Engineer: The target is a pyridoxamine 5'-phosphate oxidase family protein from Actinomycetes: MTGARLTELGRDEALKLLGSVELGRIVFTEHALPAIRPVNHIVDDEDVIIRSHTGAALTSSVDTVVAYEADDIDPRTHTGWSVIITGIARKVTDEAAIARYERALQPWVDRSMDQVLRIHAEFVTGFTLTGGPRG

The starting nanobody, numbered sequentially along its chain, is: QVQLVESGGGLVQPGGRLRLSCAASGFRYSSGYLQWYRQSPGTERELVAAIRFYNGNADYGDSVKGRFTISRDNAKTTVYLEMNSLKPEDTATYYCSAFRGATDYWGRGTQVTVSS

Computed backbone of the complex, before any changes:
């Protein structure tokens, strides 16, 4: 008997869980190779918002299809959840929106030359791991 | 449509406490963050505290850290600001704020006055 039960998440529940943590990973293609970078995020409606520090690391993701993953799995019990969204990463250019998102991501840090990216959750997949019967 | 309504302000002596409430509606997954700001006449608005609706993680400004606590109810429709050890410098109009997409939403504010 397995010790875990895997249940697929609906879109609403997956986006809710995604918004409940602050760290995830953007997955994109860089020079024809897969690249993965940990970043902080928030969820605004059905969009994932991330802040990219100045540098080339995320420039290749702009205007491309990316995946974004976050999870909260307890390593001792192997229970929790994982969510992946897929969509196009777009640079946020509206100054008022940038200011709002920077405050939400890092409320007491002065604004820098960082980019704010928005990824609309075009496709959402996710699952929960719950404890199986063991006793 | 997002709506925010503050309450709980009032007059209190130095060293006292107050609890502010912000009743929030119209959220989905949007803006997992609600923020409290304060403003005295002739000054810029100051960010006081922020909370993520769904997990309760909170951040505070240096001037209130250790004295103020932000929290949410179990239904995730009301956010509270517990203010302890109040000082005259805490006198201000307190606003809760959130955003959804390109729009900032603000409550009408609630006055807190700390004086002898």
């Amino acid at each position: 008997m397995t010790g875990a039960r895997l249940t697929e998440l609906g879109r609403d529940e997956a986006l809710k869980l995604l918004g409940s943590v602050e760290l995830g990973r953007i997955v994109f293609t860089e020079h024809a190779l897969p690249a993965i970078r940990p970043v902080n995020h928030i969820v605004d409606d059905e969009d994932v918002i991330i802040r990219s520090h100045t540098g080339a690391a995320l420039t290749s993701s702009v205007d491309t299809v990316v995946a974004y993953e976050a999870d909260d799995i307890d390593p001792r019990t192997h229970t929790g959840w994982s969510v992946i969204i897929t969509g196009i990463a777009r640079k946020v250019t509206d100054e008022a929106a940038i200011a709002r998102y920077e405050r939400a991501l890092q409320p007491w840090v002065d604004r820098s030359m960082d980019q704010v990216l928005r990824i609309h959750a075009e496709f959402v997949t996710g699952f929960t791991l719950t404890g199986g019967p063991r006793g | 449509q997002v709506q925010l309504v503050e309450s709980g302000g009032g007059l209190v002596q130095p060293g006292g406490r107050l609890r502010l409430s912000c009743a929030a509606s119209g959220f989905r997954y949007s803006s997992g963050y609600l923020q409290w700001y304060r403003q005295s006449p002739g000054t810029e608005r100051e960010l006081v505290a922020a909370i993520r609706f769904y997990n309760g993680n909170a951040d505070y400004g240096d001037s209130v850290k250790g004295r103020f606590t932000i929290s949410r109810d179990n239904a995730k429709t009301t956010v509270y600001l517990e203010m302890n050890s109040l000082k005259p410098e805490d006198t201000a109009t307190y606003y809760c704020s959130a955003f959804r997409g390109a729009t900032d939403y603000w409550g009408r504010g609630t006055q807190v006055t700390v004086s002898s």

Analyst: All structures and outcomes here are computed predictions about the interface, not measurements.

Engineer: The first round is Tyr29Arg + Phe99His + Arg100Thr + Thr103Tyr. In the binder, Tyr29 hydrogen-bonds to target Asp12, Phe99 lies against target Ile42, Asp44, Arg100, Tyr101 and Ala104, and Arg100 pairs with target Asp45. Thr103 only grazes the target. Should I expect binding to hold or change?

Analyst: It changes for the worse in the prediction, so the starting design remains the incumbent. The variant has no reliable pose. Giving up hydrophobic packing and a salt bridge together is plausibly costly, though no single substitution can be blamed.

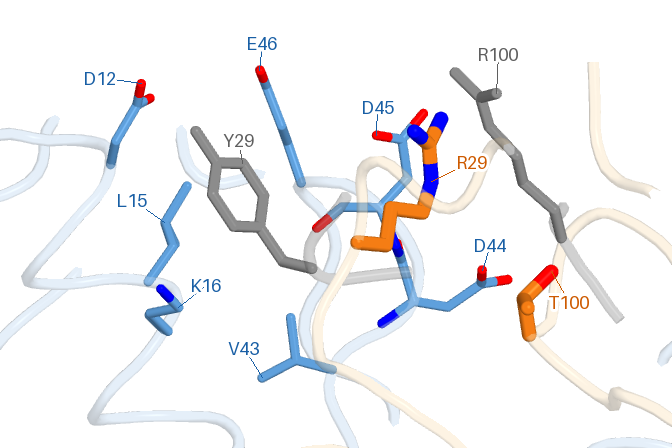
Tyr29Arg and Arg100Thr, overlaid on the earlier pose near target Asp12, Asp45 and Glu46, with old side chains gray, new ones orange and target residues blue. In every panel, a dashed line is a polar contact in that particular model; only those that persist from model to model count as bonds in the text.

Engineer: Suppose Asn57Lys + Phe99Trp were present. Asn57 in CDR2 just brushes target Glu22, and Phe99 in CDR3 covers the patch around target Tyr101. Would this be a poorer binder?

Analyst: Yes, it is predicted to be poorer, and the incumbent stays. Its placement is too uncertain to read contacts from. One possibility is that Lys57 crowds the binder's Arg52, another positive charge already paired with target Glu22.

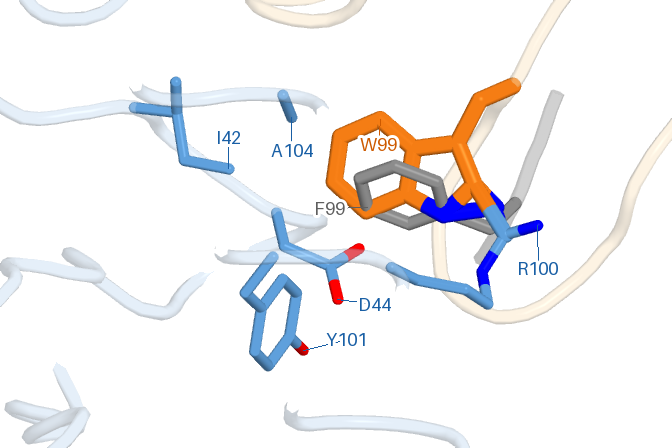
Phe99Trp beside target Ile42, Asp44, Arg100, Tyr101 and Ala104.

Engineer: Next is Arg28Thr + Phe99Trp. Arg28 in CDR1 forms salt bridges with target Asp12, Asp45 and Glu46, and Phe99 sits as before. Tell me whether this binds better or worse than the incumbent.

Analyst: Worse, as modelled, so it is dropped. Again no dependable pose emerges. Threonine cannot offset that acidic cluster as arginine does, which may matter, but the tryptophan's share is unresolved.

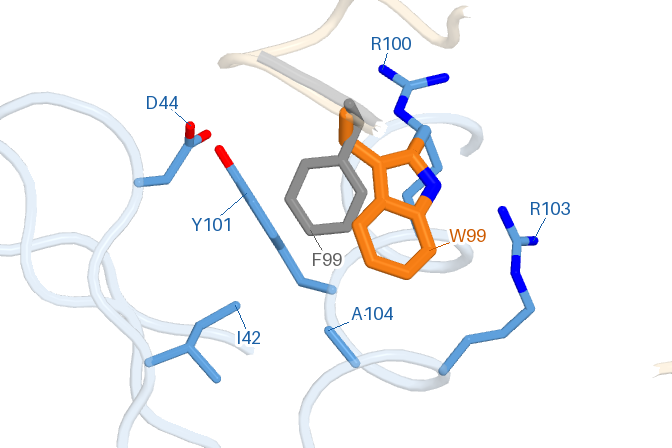
Phe99Trp with target Ile42, Asp44, Arg100, Tyr101, Arg103 and Ala104.

Engineer: Take Gly32Asp + Tyr54Ser + Gly101Lys + Asp104His. Gly32 skims target Val43 and Tyr54 rests on target Ser20. Gly101 makes a backbone hydrogen bond to target Asp44, and Asp104 pairs with target Arg100. Does this weaken or strengthen the grip?

Analyst: It is predicted to weaken it, and the incumbent stands. The variant cannot be placed with confidence. Removing an aromatic ring and a charge pair could explain that, as could adding side chains where the glycines left room.

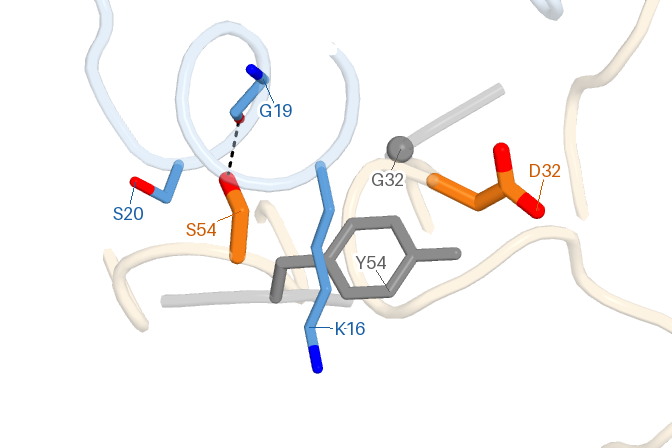
Tyr54Ser and Gly32Asp, with target Lys16, Gly19 and Ser20.

Engineer: Suppose Arg52Asn + Asn57Lys + Phe99Trp + Ala102Ser were introduced. Arg52 holds the salt bridge to target Glu22, which Asn57 hardly reaches. Phe99 covers its patch, and Ala102 makes a backbone hydrogen bond to target Arg100. What would happen to binding?

Analyst: It would likely improve, by the prediction, and this becomes the incumbent. The pose shifts. Lys57 takes over target Glu22, while Asn52 only grazes target Gly19. Trp99 packs against target Asp44, Arg100, Tyr101 and Ala104, and Ser102 makes only glancing contact. The binder's Tyr54 moves from target Ser20 onto Gly19 and Val43.

Asn57Lys + Phe99Trp fared worse without the other two, so Arg52Asn, Ala102Ser or both make the difference. My inference is that target Glu22 is better served by one positive partner than by competing ones.

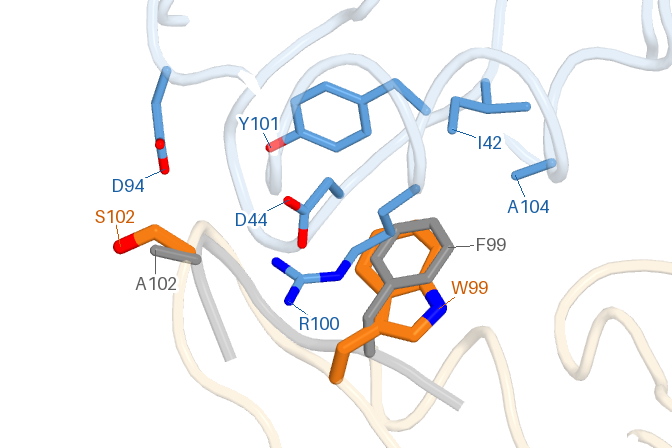
Phe99Trp and Ala102Ser among target Asp44, Asp94, Arg100, Tyr101 and Ala104.

Engineer: Now Tyr54Phe + Ser102Leu. Tyr54 lies against target Lys16, Gly19 and Val43, and Ser102 lightly touches target Asp94 and Arg100. How should this variant rank against the incumbent?

Analyst: Far below it in predicted binding, so it is set aside. With no trustworthy pose, the cause stays open. The tyrosine hydroxyl may matter, or a bulky, greasy leucine may fit poorly between charged residues.

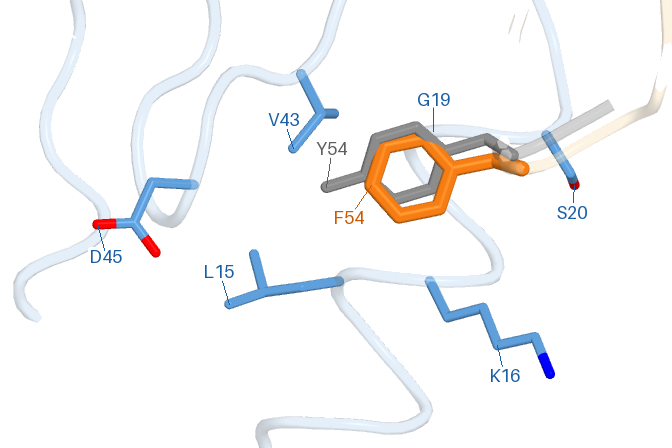
Tyr54Phe near target Lys16, Gly19, Ser20 and Val43.

Engineer: Consider Asn52Phe + Asp104Tyr. Asn52 is at the fringe of target Gly19, and Asp104 keeps its salt bridge to target Arg100. Should I expect binding to stay intact?

Analyst: No, the prediction is much worse, and neither substitution is kept. The complex has no convincing arrangement. Tyrosine lacks the negative charge that complements target Arg100, a likely cost, and a ring at binder position 52 may also be too large.

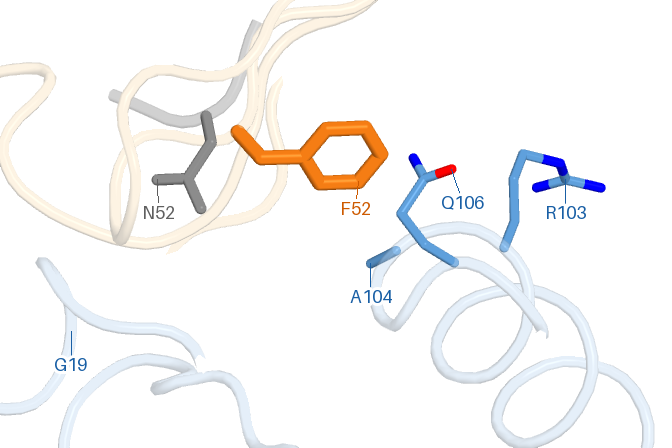
Asn52Phe, overlaid on the earlier pose, with target Gly19, Arg103, Ala104 and Gln106.

Engineer: Suppose Gly101Phe + Asp104Val were present. The backbone of Gly101 hydrogen-bonds to target Asp44 and Arg100, and Asp104 pairs with that same arginine. Would this bind more poorly?

Analyst: Yes, far more poorly in the model, so the incumbent holds. No firm pose is found. The salt bridge is given up again, and a hydrophobic ring probably suits these charged surroundings badly.

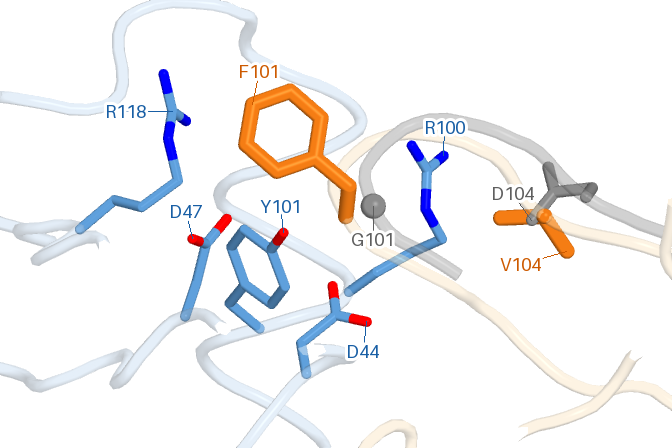
Gly101Phe and Asp104Val near target Asp44, Asp47, Arg100, Tyr101 and Arg118.

Engineer: Next is Tyr29Phe + Phe53Pro. Tyr29 in CDR1 leans on target Asp12 and hydrogen-bonds to it, while Phe53 in CDR2 has no lasting contact. Tell me whether binding is better or worse.

Analyst: Better, as computed, and this is the new incumbent. Neither new residue holds onto the target, but the pose moves. The binder gains hydrogen bonds from framework Tyr37 to target Arg103, from Asn55 to the backbone of target Ser20, and from the Ser102 backbone to target Arg100. The binder's Arg100 loses its packing against target Asp45. The benefit seems indirect, perhaps from proline restricting the shape of CDR2, though the pair cannot be separated.

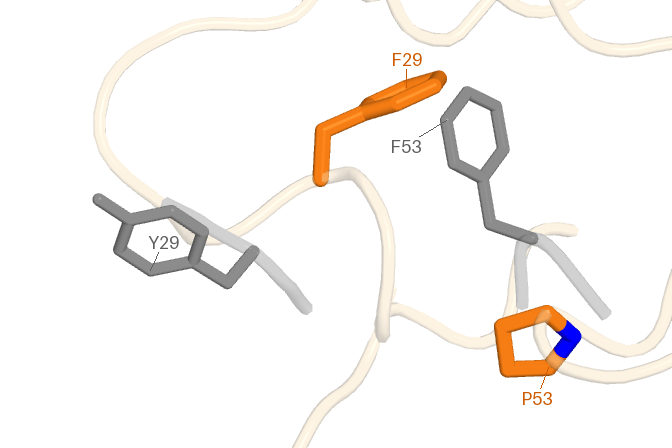
Tyr29Phe and Phe53Pro, with the earlier binder overlaid on the variant's pose and no target residue near enough to draw.

Engineer: Take Gly101Arg + Thr103Ile. Gly101 still bonds through its backbone to target Asp44 and Arg100, and Thr103 skims that arginine. Does this weaken or strengthen the grip?

Analyst: Neither; the predicted grip is essentially unchanged, and the incumbent stays. Arg101 keeps the backbone bond to target Asp44 and adds a salt bridge to target Asp45, but loses the bond to target Arg100. Ile103 remains peripheral. The gain and loss may cancel. Evidently binder position 101 can accept a long, positive side chain in this setting.

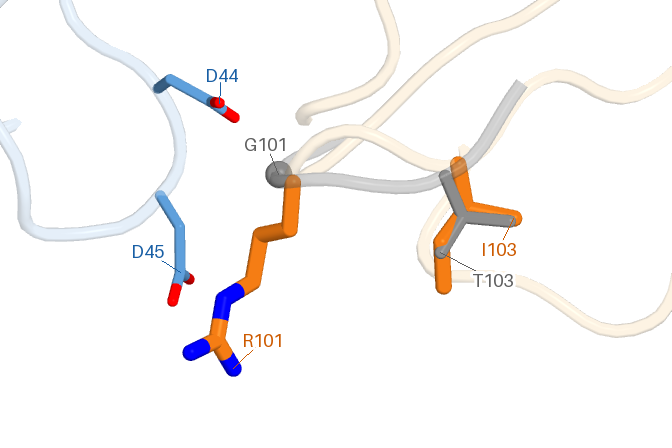
Gly101Arg and Thr103Ile, with target Asp44 and Asp45.

Engineer: Suppose Lys57Asn + Asp59Leu were introduced. Lys57 pairs with target Glu22, and Asp59 rests against target Pro107 and Trp108. What would happen?

Analyst: Predicted binding would weaken sharply, so both are discarded. Asn57 scarcely reaches target Glu22, Leu59 touches target Pro107 but loses Trp108, and the binder's Tyr37 loses its bond to target Arg103. With Arg52 already gone, the glutamate is left without either positive partner, which I suspect is a major cost.

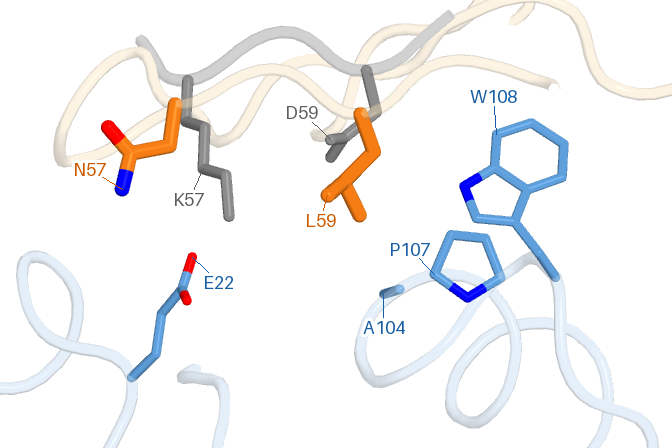
Asp59Leu and Lys57Asn near target Glu22, Ala104, Pro107 and Trp108.

Engineer: Now Ser31Thr + Gly56Leu. In the current pose, neither Ser31 in CDR1 nor Gly56 in CDR2 is in steady contact with the target. Where should this variant rank?

Analyst: Above the incumbent in predicted binding, so it takes over. Thr31 and Leu56 also stay off the target, and the contacts do not explain the gain. Reduced loop flexibility is only a guess.

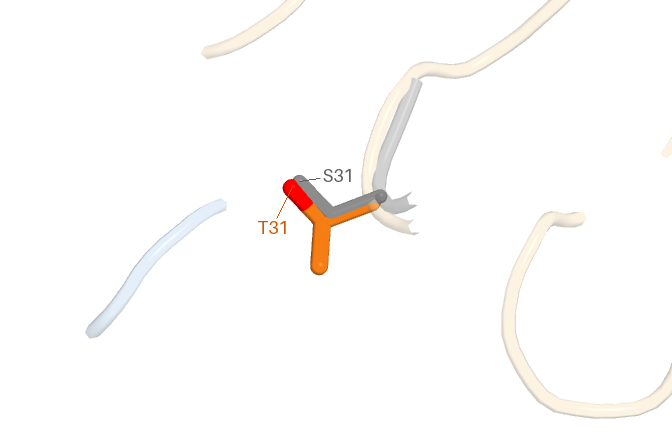
Ser31Thr, with no target residue close enough to show.

Engineer: Consider Tyr33Ile + Gly101Ile. Tyr33 packs against target Ile42 and hydrogen-bonds to the backbone of target Val43. Gly101 bonds to target Asp44 and Arg100. Should I expect binding to hold or change?

Analyst: It changes greatly for the worse in the prediction, and the incumbent remains. The pose becomes uncertain. Isoleucine cannot supply the tyrosine's side-chain hydrogen bond. At binder position 101, its branching close to the backbone may be harder to accommodate than a flexible arginine.

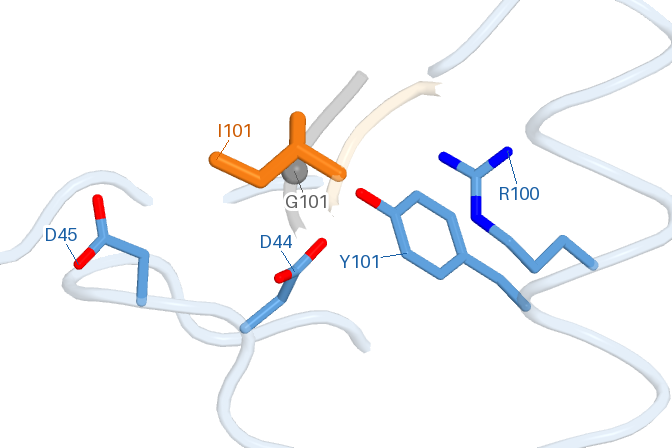
Gly101Ile beside target Asp44, Asp45, Arg100 and Tyr101.

Engineer: Suppose Gly32Ala + Thr103Asp were present. Neither Gly32 in CDR1 nor Thr103 in CDR3 now makes a persistent contact. Would this be a poorer binder?

Analyst: No, it is predicted to be a better one, and it becomes the incumbent. Neither new residue engages the target, so direct contacts offer no explanation. Alanine might steady its loop, or aspartate might favor the nearby target arginines from a distance.

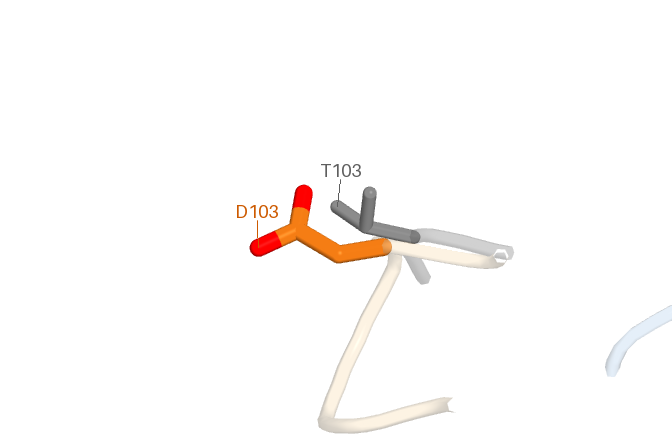
Thr103Asp, with no target residue within drawing range.

Engineer: Next is Tyr54Trp + Gly101Asp. Tyr54 covers target Lys16, Gly19 and Val43, and Gly101 retains its backbone bonds to target Asp44 and Arg100. Tell me whether this binds better or worse.

Analyst: Far worse, as modelled, so it is not kept. Trp54 preserves the packing and adds a hydrogen bond to the backbone of target Val43. Asp101 still bonds to target Asp44, but loses target Arg100 and brings a negative charge close to target Asp45. Repulsion is the likelier cause, since arginine was tolerated there, although the tryptophan is not tested alone.

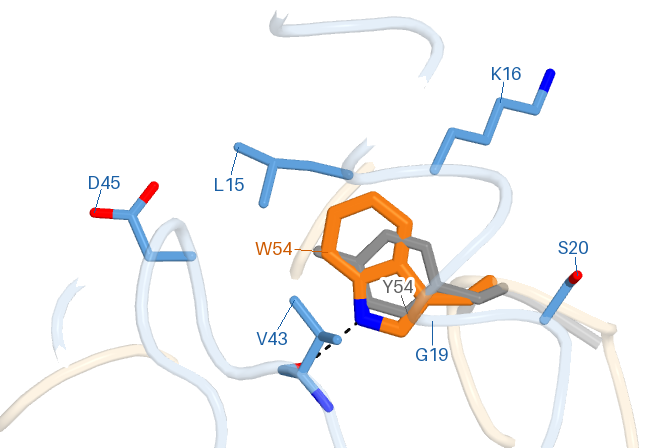
Tyr54Trp near target Lys16, Gly19, Ser20, Val43 and Asp45.

Engineer: Which design is best overall?

Analyst: The one carrying Tyr29Phe + Ser31Thr + Gly32Ala + Arg52Asn + Phe53Pro + Gly56Leu + Asn57Lys + Phe99Trp + Ala102Ser + Thr103Asp. It is predicted to bind far better than the start, with a confidently modelled interface.

Its sequence is: QVQLVESGGGLVQPGGRLRLSCAASGFRFSTAYLQWYRQSPGTERELVAAINPYNLKADYGDSVKGRFTISRDNAKTTVYLEMNSLKPEDTATYYCSAWRGSDDYWGRGTQVTVSS

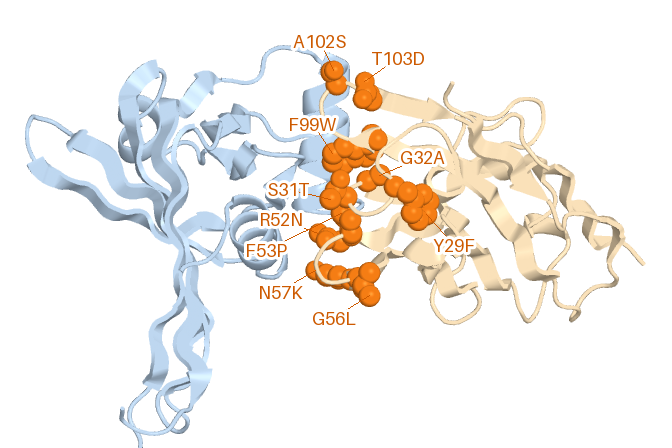
The whole final complex, with the target pale blue, the binder pale orange and side chains that differ from the start as orange spheres.

Engineer: What does this target want from a binder?

Analyst: The predictions favor aromatic packing flanked by matched charges. In the binder, Trp99 covers the patch around target Tyr101 and Ala104, Tyr33 meets target Ile42 and Val43, and Tyr54 lies over target Lys16, Gly19 and Val43. Lys57 supplies a positive charge for target Glu22, and Arg100 does so for target Asp45, while Asp104 offers a negative charge to target Arg100. Gly101 bonds through its backbone, with arginine tolerated there. At the edges, binder Tyr37 hydrogen-bonds to target Arg103, Asn55 rests on target Ser20, and Leu47 and Asp59 meet target Trp108.

The predictions disfavor acidic or bulky hydrophobic residues at binder position 101, replacing Asp104 or the contacting tyrosines, and leaving target Glu22 unpaired or possibly crowded with positive charges. They also favor some loop substitutions that make no steady contact. Because every substitution came with others, these preferences are inferences from combinations.